Target, the cobalamin (vitamin B12) biosynthesis protein CbiX from Peptococcaceae: MKKAVVMLGHGSRAVVGEANDIIIEIAQQVKDVLQQDIFEVAYMNPKSGRQNLGEAIDKVMAQGVEKIIIAPLFITNGMHIRYDIPEEIEEAKKKYPNVEIVFARIIGADPVLAKLMADRVTEVL

Starting binder, an 88-residue miniprotein: SAEEEAAKAKAEVMETMQQGIEALDLLMQALEPEIREEMQKEFDERVAGYRAQVEAATTAAEYYAVMEDLEDFLEDFFIEVLVELKNQ

Here is the predicted structure of the unmutated complex.
């Protein structure tokens, strides 16, 4: 089964390039850990000037994938997670009726974040 | 009903706010103290503003509008904290 990962961030306005670039930096590390060949980054904020979710889905579908995993770099279940992204997924399924699309859980206040922060505090105790 | 929809939307916006507070409080603990104090102040002021908007809202549409703005702030602020953590 040929798979793609789309890591999805909120994104900031294009003039805040460092904010949008750190999402790519994190994505590269995720790609390396997964050893995932077909990997795209998408941004929900249209003012980022960067690739949106629909464009990323079209790009990976052009490579003939059968499964897309959407991995959200989000800490909250807001409008995007609850309504916008699920709606875009349904639209993509209408456009590509044979593709499997899986929406992974948000990162939220993950125990791994707590561990990372505790480690950083411990370094200076 | 409209009342049920408004209650659901209010609950969702309050959950979104709490998730952001919990995650960002954890992340900001790793910031150097002067930066952390400054960013915590901004965060608290913005959250207080969103709480006031929730208190003033009465309809599902109003709650969802608050949630959209709140989410944009929380997710942008999240990335800003990550940028500060990288740069220190």
């Amino acid at each position: 089964m040929k798979k793609a990962v789309v890591m999805l961030g909120h994104g900031s306005r294009a003039v805040v390039g460092e904010a949008n670039d750190i999402i790519i930096e994190i994505a590269q590390q995720v790609k390396d850990v997964l050893q995932q060949d077909i990997f795209e980054v998408a941004y929900m904020n249209p003012k980022s000037g960067r690739q949106n979710l629909g464009e990323a889905i079209d790009k990976v579908m052009a490579q003939g994938v059968e499964k897309i995993i959407i991995a959200p770099l989000f800490i909250t279940n807001g409008m995007h997670i609850r309504y916008d992204i699920p709606e875009e997924i349904e639209e993509a399924k209408k456009k590509y009726p044979n593709v499997e699309i899986v929406f992974a859980r948000i990162i939220g206040a993950d125990p791994v974040l707590a561990k990372l922060m505790a480690d950083r505090v411990t370094e200076v105790l | 009903s409209a009342e049920e929809e408004a209650a659901k939307a209010k609950a969702e916006v309050m959950e979104t706010m709490q998730q952001g507070i919990e995650a960002l409080d954890l992340l900001m603990q790793a910031l150097e103290p002067e930066i952390r104090e400054e960013m915590q102040k901004e965060f608290d002021e913005r959250v207080a503003g969103y709480r006031a908007q929730v208190e003033a809202a009465t309809t599902a549409a109003e709650y969802y509008a608050v949630m959209e703005d709140l989410e944009d702030f929380l997710e942008d602020f999240f990335i800003e904290v990550l940028v500060e953590l990288k740069n220190q």

The site centres on a target loop, Leu73 to Gly78, followed by a helix bearing Met79, His80, Arg82 and Tyr83. Around it lie the target's His10 to Ser12 loop, a nonpolar patch including Ile107, Ala109, Leu113 and Met117, and a helix carrying Glu18, Ile22 and Glu25. The binder meets this surface with its first and third helices. All structures and binding outcomes here come from computation, and none has been measured.

## Design 1

The binder receives E22V, L27K, D72E and F78G. Glu22 grazes target Ala109, Leu27 rests on target Leu113 and Met117, Asp72 hydrogen-bonds to target His10, and Phe78 lies against target Leu73, Ile75 and Ile107.

Once these changes are made, the predicted interaction is severely undermined, and no reliable bound arrangement emerges. Removing an aromatic ring and bringing a charge to a nonpolar patch are both plausible causes. The starting binder is kept.

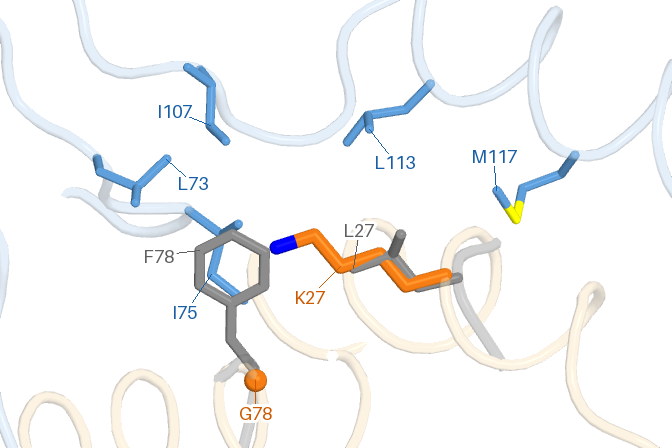
F78G and L27K overlaid on the earlier pose, with old side chains gray, new ones orange, and target Leu73, Ile75, Ile107, Leu113 and Met117 blue. These views use one predicted model apiece and draw its polar contacts as dashes; some don't hold up in repeat predictions, and the text doesn't count them.

## Design 2

The changes are Q29N, Y64R, E68K and D76K. Binder Gln29 and Glu68 brush target Val121 and Met79, respectively. Tyr64 touches target Met79 and hydrogen-bonds to Tyr83, while Asp76 bonds to target His10 and Ser12.

Predicted binding stays about where it was, and the changes are not kept. Asn29 and Arg64 find no lasting partner, and binder Asp72 loses target His10, but Lys68 settles against target Met79 and Lys76 against His10. Either the lost bonds matter little or the new packing offsets them.

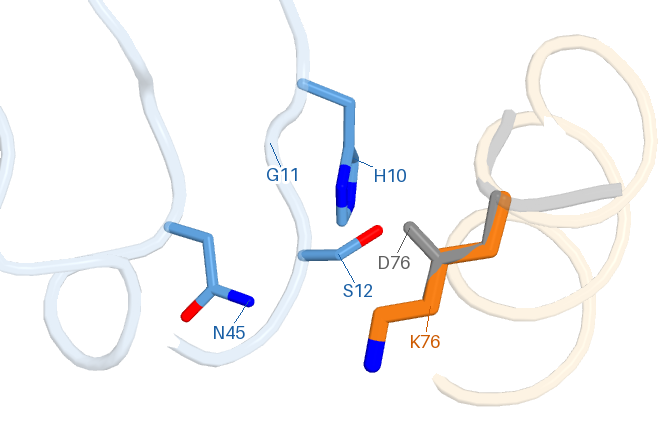
D76K beside target His10, Gly11, Ser12 and Asn45.

## Design 3

A23V enlarges a first-helix alanine that sits against target Ile75 and Ala109.

The variant shows a gain in predicted affinity and becomes the best design so far. Val23 keeps both partners and adds target Gly108. Nearby, binder Glu22 now packs against target Ala109 and Leu26 against Met117, although binder Asp76 loses its bond to target Ser12. The two extra methyl groups probably fill space that alanine left empty.

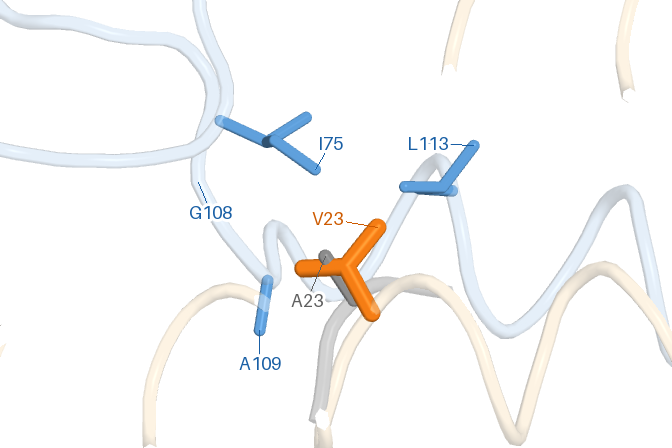
A23V among target Ile75, Gly108, Ala109 and Leu113.

## Design 4

L27T puts a smaller, partly polar side chain where binder Leu27 meets target Leu113 and Met117.

Relative to the best design so far, the modelled association is essentially unaltered. Thr27 reaches the same partners, which suggests that this spot does not need leucine's full bulk. Leu27 is retained.

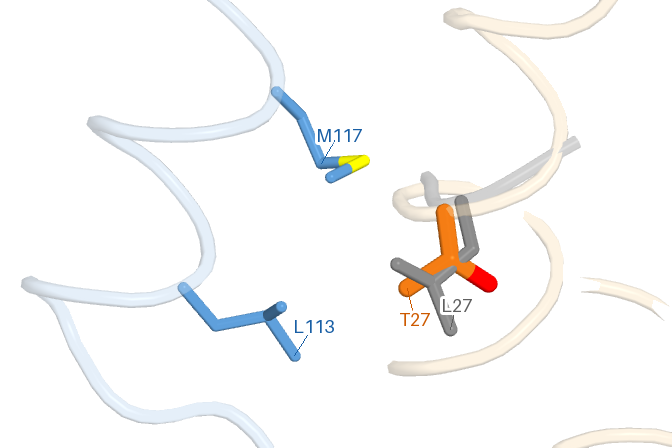
L27T with target Leu113 and Met117.

## Design 5

This design combines Q19E, E68Q and E71S. Binder Gln19 lies on target Thr76 and Asn77, bonding to the Asn77 backbone. Glu68 skims target Met79, and Glu71 rests along target Gly78 to His80, bonding to the backbone of Met79 and His80.

With these in place, the predicted interaction is strengthened, and all three are carried forward. Glu19 keeps its contacts and adds a hydrogen bond to the target's Asn77 side chain. Ser71 retains only the Met79 backbone bond, and Gln68 remains marginal. The new bond may help, as may removing two carboxylates near binder Asp72, but their shares cannot be separated.

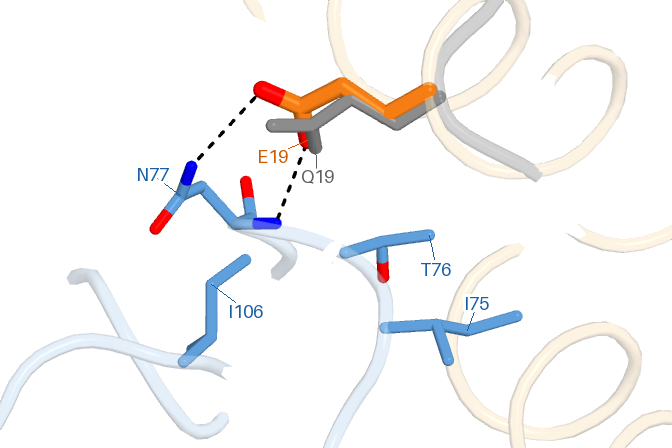
Q19E near target Ile75, Thr76, Asn77 and Ile106.

## Design 6

T16V exchanges a hydroxyl for a methyl. Binder Thr16 touches target Thr76 and Gly78 and hydrogen-bonds to the backbone of Asn77.

Computed binding holds roughly level, and the change is set aside. Val16 touches only target Thr76 and cannot form the bond. That bond seems to bring little net benefit, perhaps because water serves a hydroxyl equally well.

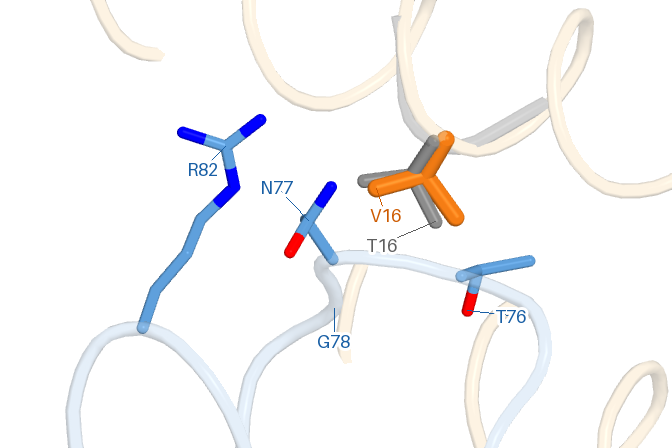
T16V beside target Thr76, Asn77, Gly78 and Arg82.

## Design 7

Here the changes are E15I, L26I, F78M and N87D. Binder Glu15 forms a salt bridge with target Arg82, and Leu26 contacts target Leu113, Ala114 and Met117. Phe78 occupies its nonpolar patch, and Asn87 bonds to target Glu18.

The result is a large loss of predicted affinity, with no dependable pose, so nothing is kept. The design removes a salt bridge, reshapes two nonpolar contacts and places an acid near target Glu18, any of which could contribute.

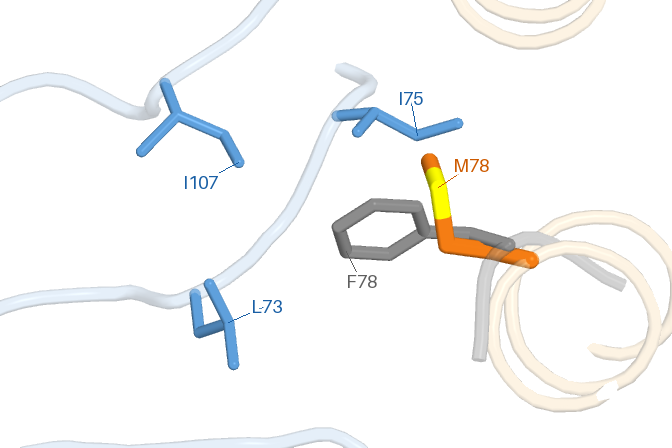
F78M overlaid on the earlier pose, with target Leu73, Ile75 and Ile107.

## Design 8

G20A adds a methyl group to the first helix, where binder Gly20 lightly touches target Ile75 and Thr76.

Against the best design so far, the modelled association is greatly weakened, and glycine stays. Ala20 only grazes target Thr76, while binder Leu74 loses that residue and binder Met67 loses target Arg82 and Tyr83. Alanine normally stabilizes a helix better than glycine, so the likely problem is space: even a methyl may keep the binder from seating against the loop.

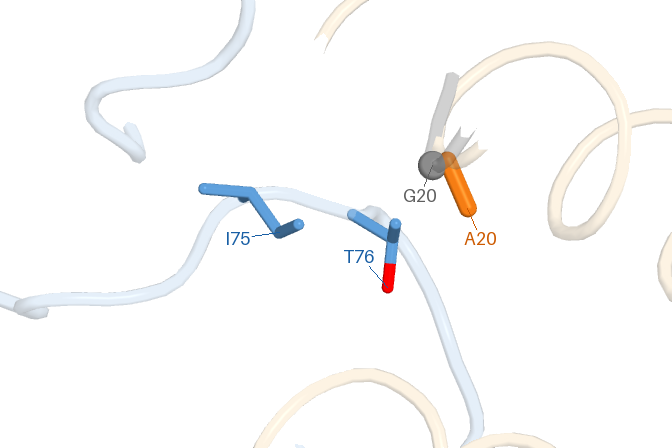
G20A next to target Ile75 and Thr76.

## Design 9

K8R and Q68L accompany G20A. Binder Lys8 and Gln68 have only glancing contact with target Tyr83 and Met79, respectively, as does Gly20 with the central loop.

Once all three are made, the predicted interaction is badly undermined, and they are dropped. Leu68 packs against target Met79, Arg8 has no stable partner, and binder Met67 again leaves target Arg82 and Tyr83. G20A alone does similar harm, so it probably dominates here.

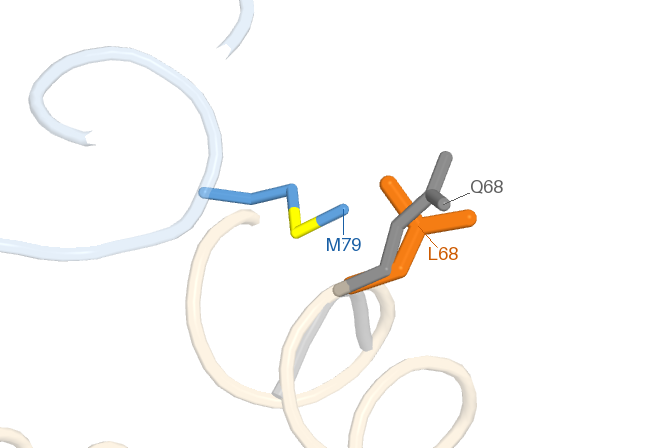
Q68L beside target Met79.

## Design 10

The binder takes G20K, S71T and E75I. Gly20 faces the central loop, and Ser71 bonds to the target's Met79 backbone. Glu75 lies against target His10 and Phe74, hydrogen-bonding to the backbone of Ile75 and Thr76 and to the Thr76 side chain.

Predicted binding gets much worse, no convincing complex forms, and the design is discarded. Lysine is unlikely to fit where alanine seems too large, and an isoleucine side chain cannot reproduce glutamate's hydrogen bonds.

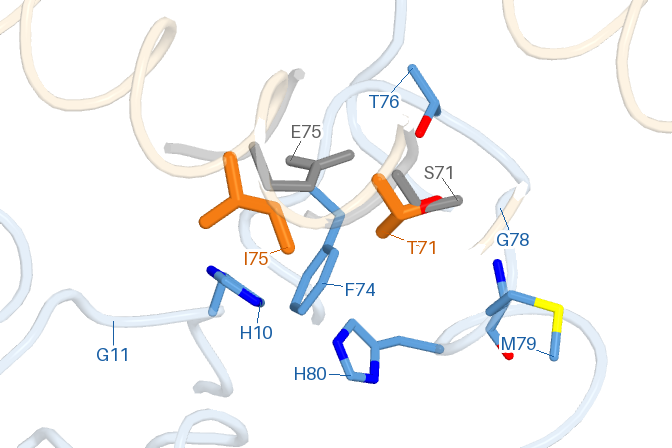
E75I and S71T overlaid on the earlier pose, with target His10, Phe74, Thr76, Met79 and His80.

## Design 11

The changes are L26S, D72E, D76E and N87D. Binder Leu26 covers target Leu113, Ala114 and Met117. Asp72 bonds to target His10 and His80, Asp76 to His10, and Asn87 to Glu18.

Predicted affinity falls steeply, and none is adopted. Ser26 has no consistent contact, Glu72 merely brushes target His10, and Glu76 bonds to target Asn45 instead. Asp87 sits close to the like-charged target Glu18. Lost nonpolar packing and charge repulsion are likely costs, and the longer acids appear to overshoot the histidines.

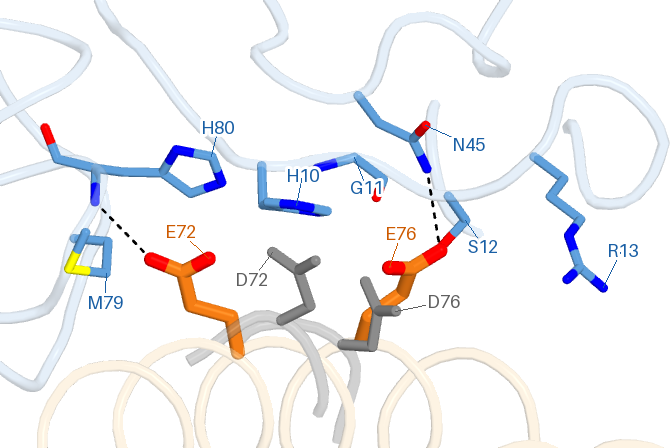
D76E and D72E near target His10, Ser12, Asn45 and His80.

## Design 12

E19R, E75A and K86A replace three charged binder residues. Glu19 bonds to target Asn77, and Glu75 to target Ile75 and Thr76. Lys86 rests on target Ile22 and pairs with Glu25.

Compared with the best design so far, the computed association is far weaker, with no trustworthy pose, and the changes are rejected. Both acids that hold the central loop are gone, along with a salt bridge, so the loss may be cumulative.

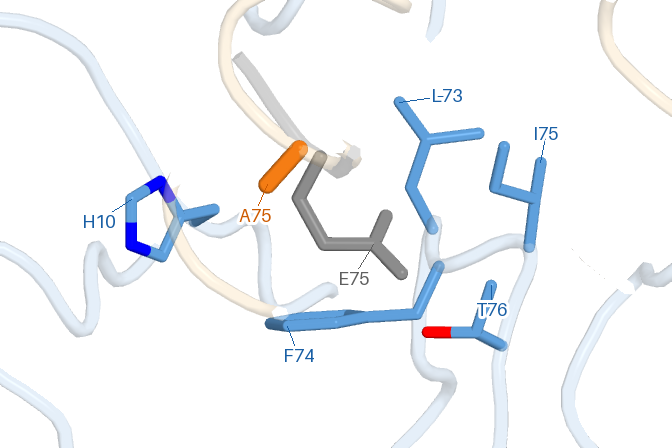
E75A overlaid on the earlier pose, with target His10, Phe74, Ile75 and Thr76.

## Design 13

This design carries E12L, V23Q and Q68I. Binder Glu12 pairs with target Arg82 and bonds to Tyr83. Val23 sits among target Ile75, Gly108 and Ala109, and Gln68 skims target Met79.

The predicted interaction is deeply undermined, leaving no credible complex, and nothing carries forward. Glutamine may be too long and polar for the space valine fills, while leucine cannot supply Glu12's salt bridge.

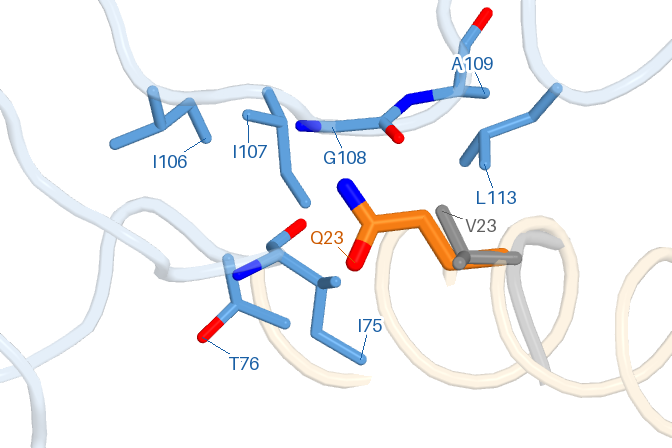
V23Q overlaid on the earlier pose, with target Ile75, Ile107, Gly108 and Ala109.

## Design 14

K8A, E19W, D72T and E75G come together. Binder Lys8 grazes target Tyr83, Asp72 bonds to target His10 and His80, and Glu19 and Glu75 bond to the central loop.

Modelled binding gets far worse, without a reliable pose, so the design is dropped. Three hydrogen-bonding carboxylates disappear at once, and tryptophan may also crowd the loop.

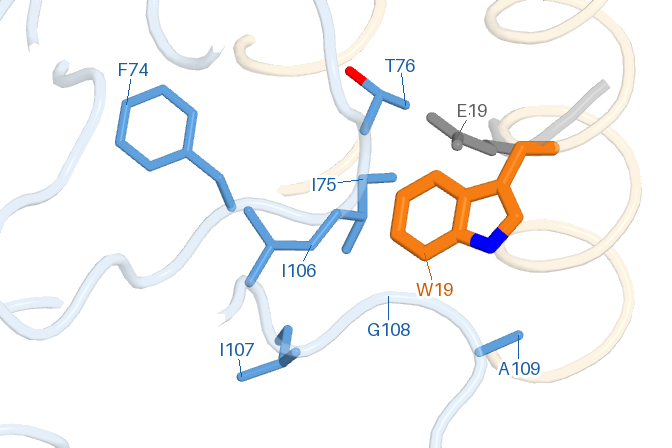
E19W overlaid on the earlier pose, with target Ile75, Thr76, Ile106 and Gly108.

## Design 15

The changes are E12L, L26Y, S71A and F78A. Binder Glu12 engages target Arg82 and Tyr83, Ser71 bonds to the target's Met79 backbone, and Leu26 and Phe78 cover nonpolar target surface.

The variant shows a large loss of predicted affinity, yields no well-supported complex and is not kept. Ala78 probably leaves a cavity, Tyr26 may be too bulky, and two polar contacts become impossible.

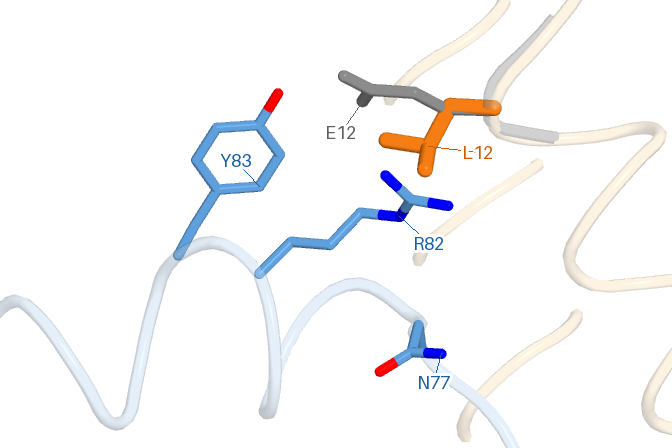
E12L overlaid on the earlier pose, with target Asn77, Arg82 and Tyr83.

## Design 16

The binder receives E19M, Y64D and F78L. Glu19 bonds to target Asn77, Tyr64 to target Tyr83, and Phe78 contacts target Leu73, Ile75 and Ile107.

Relative to the best design so far, the predicted association is much weaker, no pose is convincing, and the changes are discarded. Tyr64 was replaced without evident cost in design 2, so suspicion leans toward the other two changes, although aspartate may behave differently from arginine.

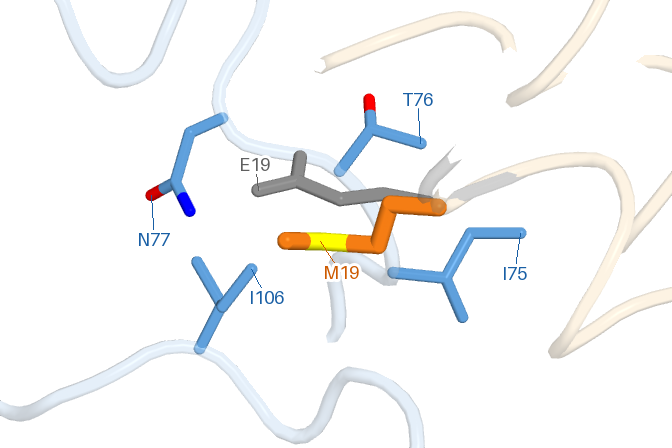
E19M overlaid on the earlier pose, with target Ile75, Thr76, Asn77 and Ile106.

## Design 17

T16V is joined by E22T, A30G and M67N. Binder Thr16 bonds to the target's Asn77 backbone, Glu22 rests on target Ala109, and Ala30 on target Met117. Met67 lies across target Met79, Arg82 and Tyr83.

Once these are made, the predicted interaction is strengthened, and all four are kept. Val16 touches target Thr76 and Gly78, Thr22 and Gly30 only brush their former partners, and Asn67 retains target Met79. Binder Tyr64 regains Met79 but loses its bond to Tyr83. These mostly reduced contacts do not explain the gain. T16V alone was neutral, which points to the other changes or their combination.

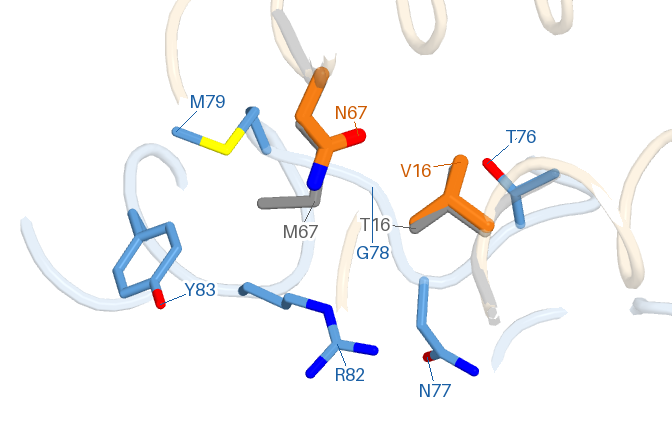
T16V and M67N with target Thr76, Asn77, Gly78, Met79, Arg82 and Tyr83.

## What the target favors

Design 17 is the best overall, with far stronger predicted binding than the start. It carries T16V, Q19E, E22T, A23V, A30G, M67N, E68Q and E71S.

Final binder: SAEEEAAKAKAEVMEVMQEGITVLDLLMQGLEPEIREEMQKEFDERVAGYRAQVEAATTAAEYYAVNQDLSDFLEDFFIEVLVELKNQ

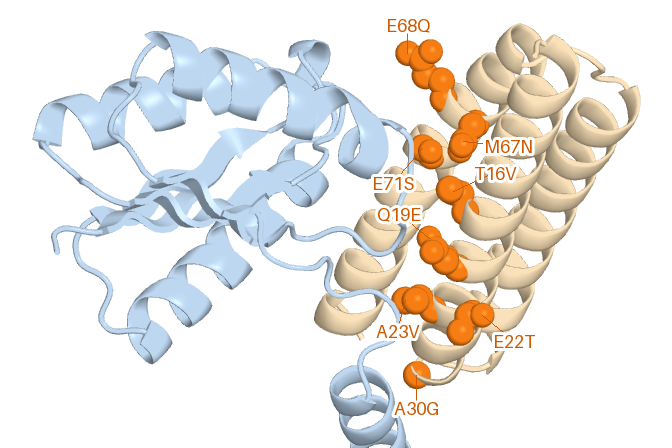
The final complex, with the target pale blue, the binder pale orange and side chains that differ from the start as orange spheres.

The predictions favor a close fit to the target's central loop. The clearest evidence comes from single changes in the binder: position 20 should remain glycine, and position 23 does better with valine than alanine.

Around these, the predictions favor binder Glu19 and Glu75 for hydrogen bonds to the loop, Phe78 against target Leu73, Ile75 and Ile107, and Leu26 against target Leu113, Ala114 and Met117. Binder Glu12 pairs with target Arg82, and Ser71 bonds to the target's Met79 backbone. These preferences are less certain, because the positions only ever changed alongside others. Binder positions 16 and 27 accept valine and threonine, respectively, and 64 and 76 appear tolerant of some substitutions.

The models argue against any side chain at binder position 20 and, more tentatively, against stripping the acids at 19 and 75, replacing the ring at 78, or placing a negative charge at 87 beside target Glu18.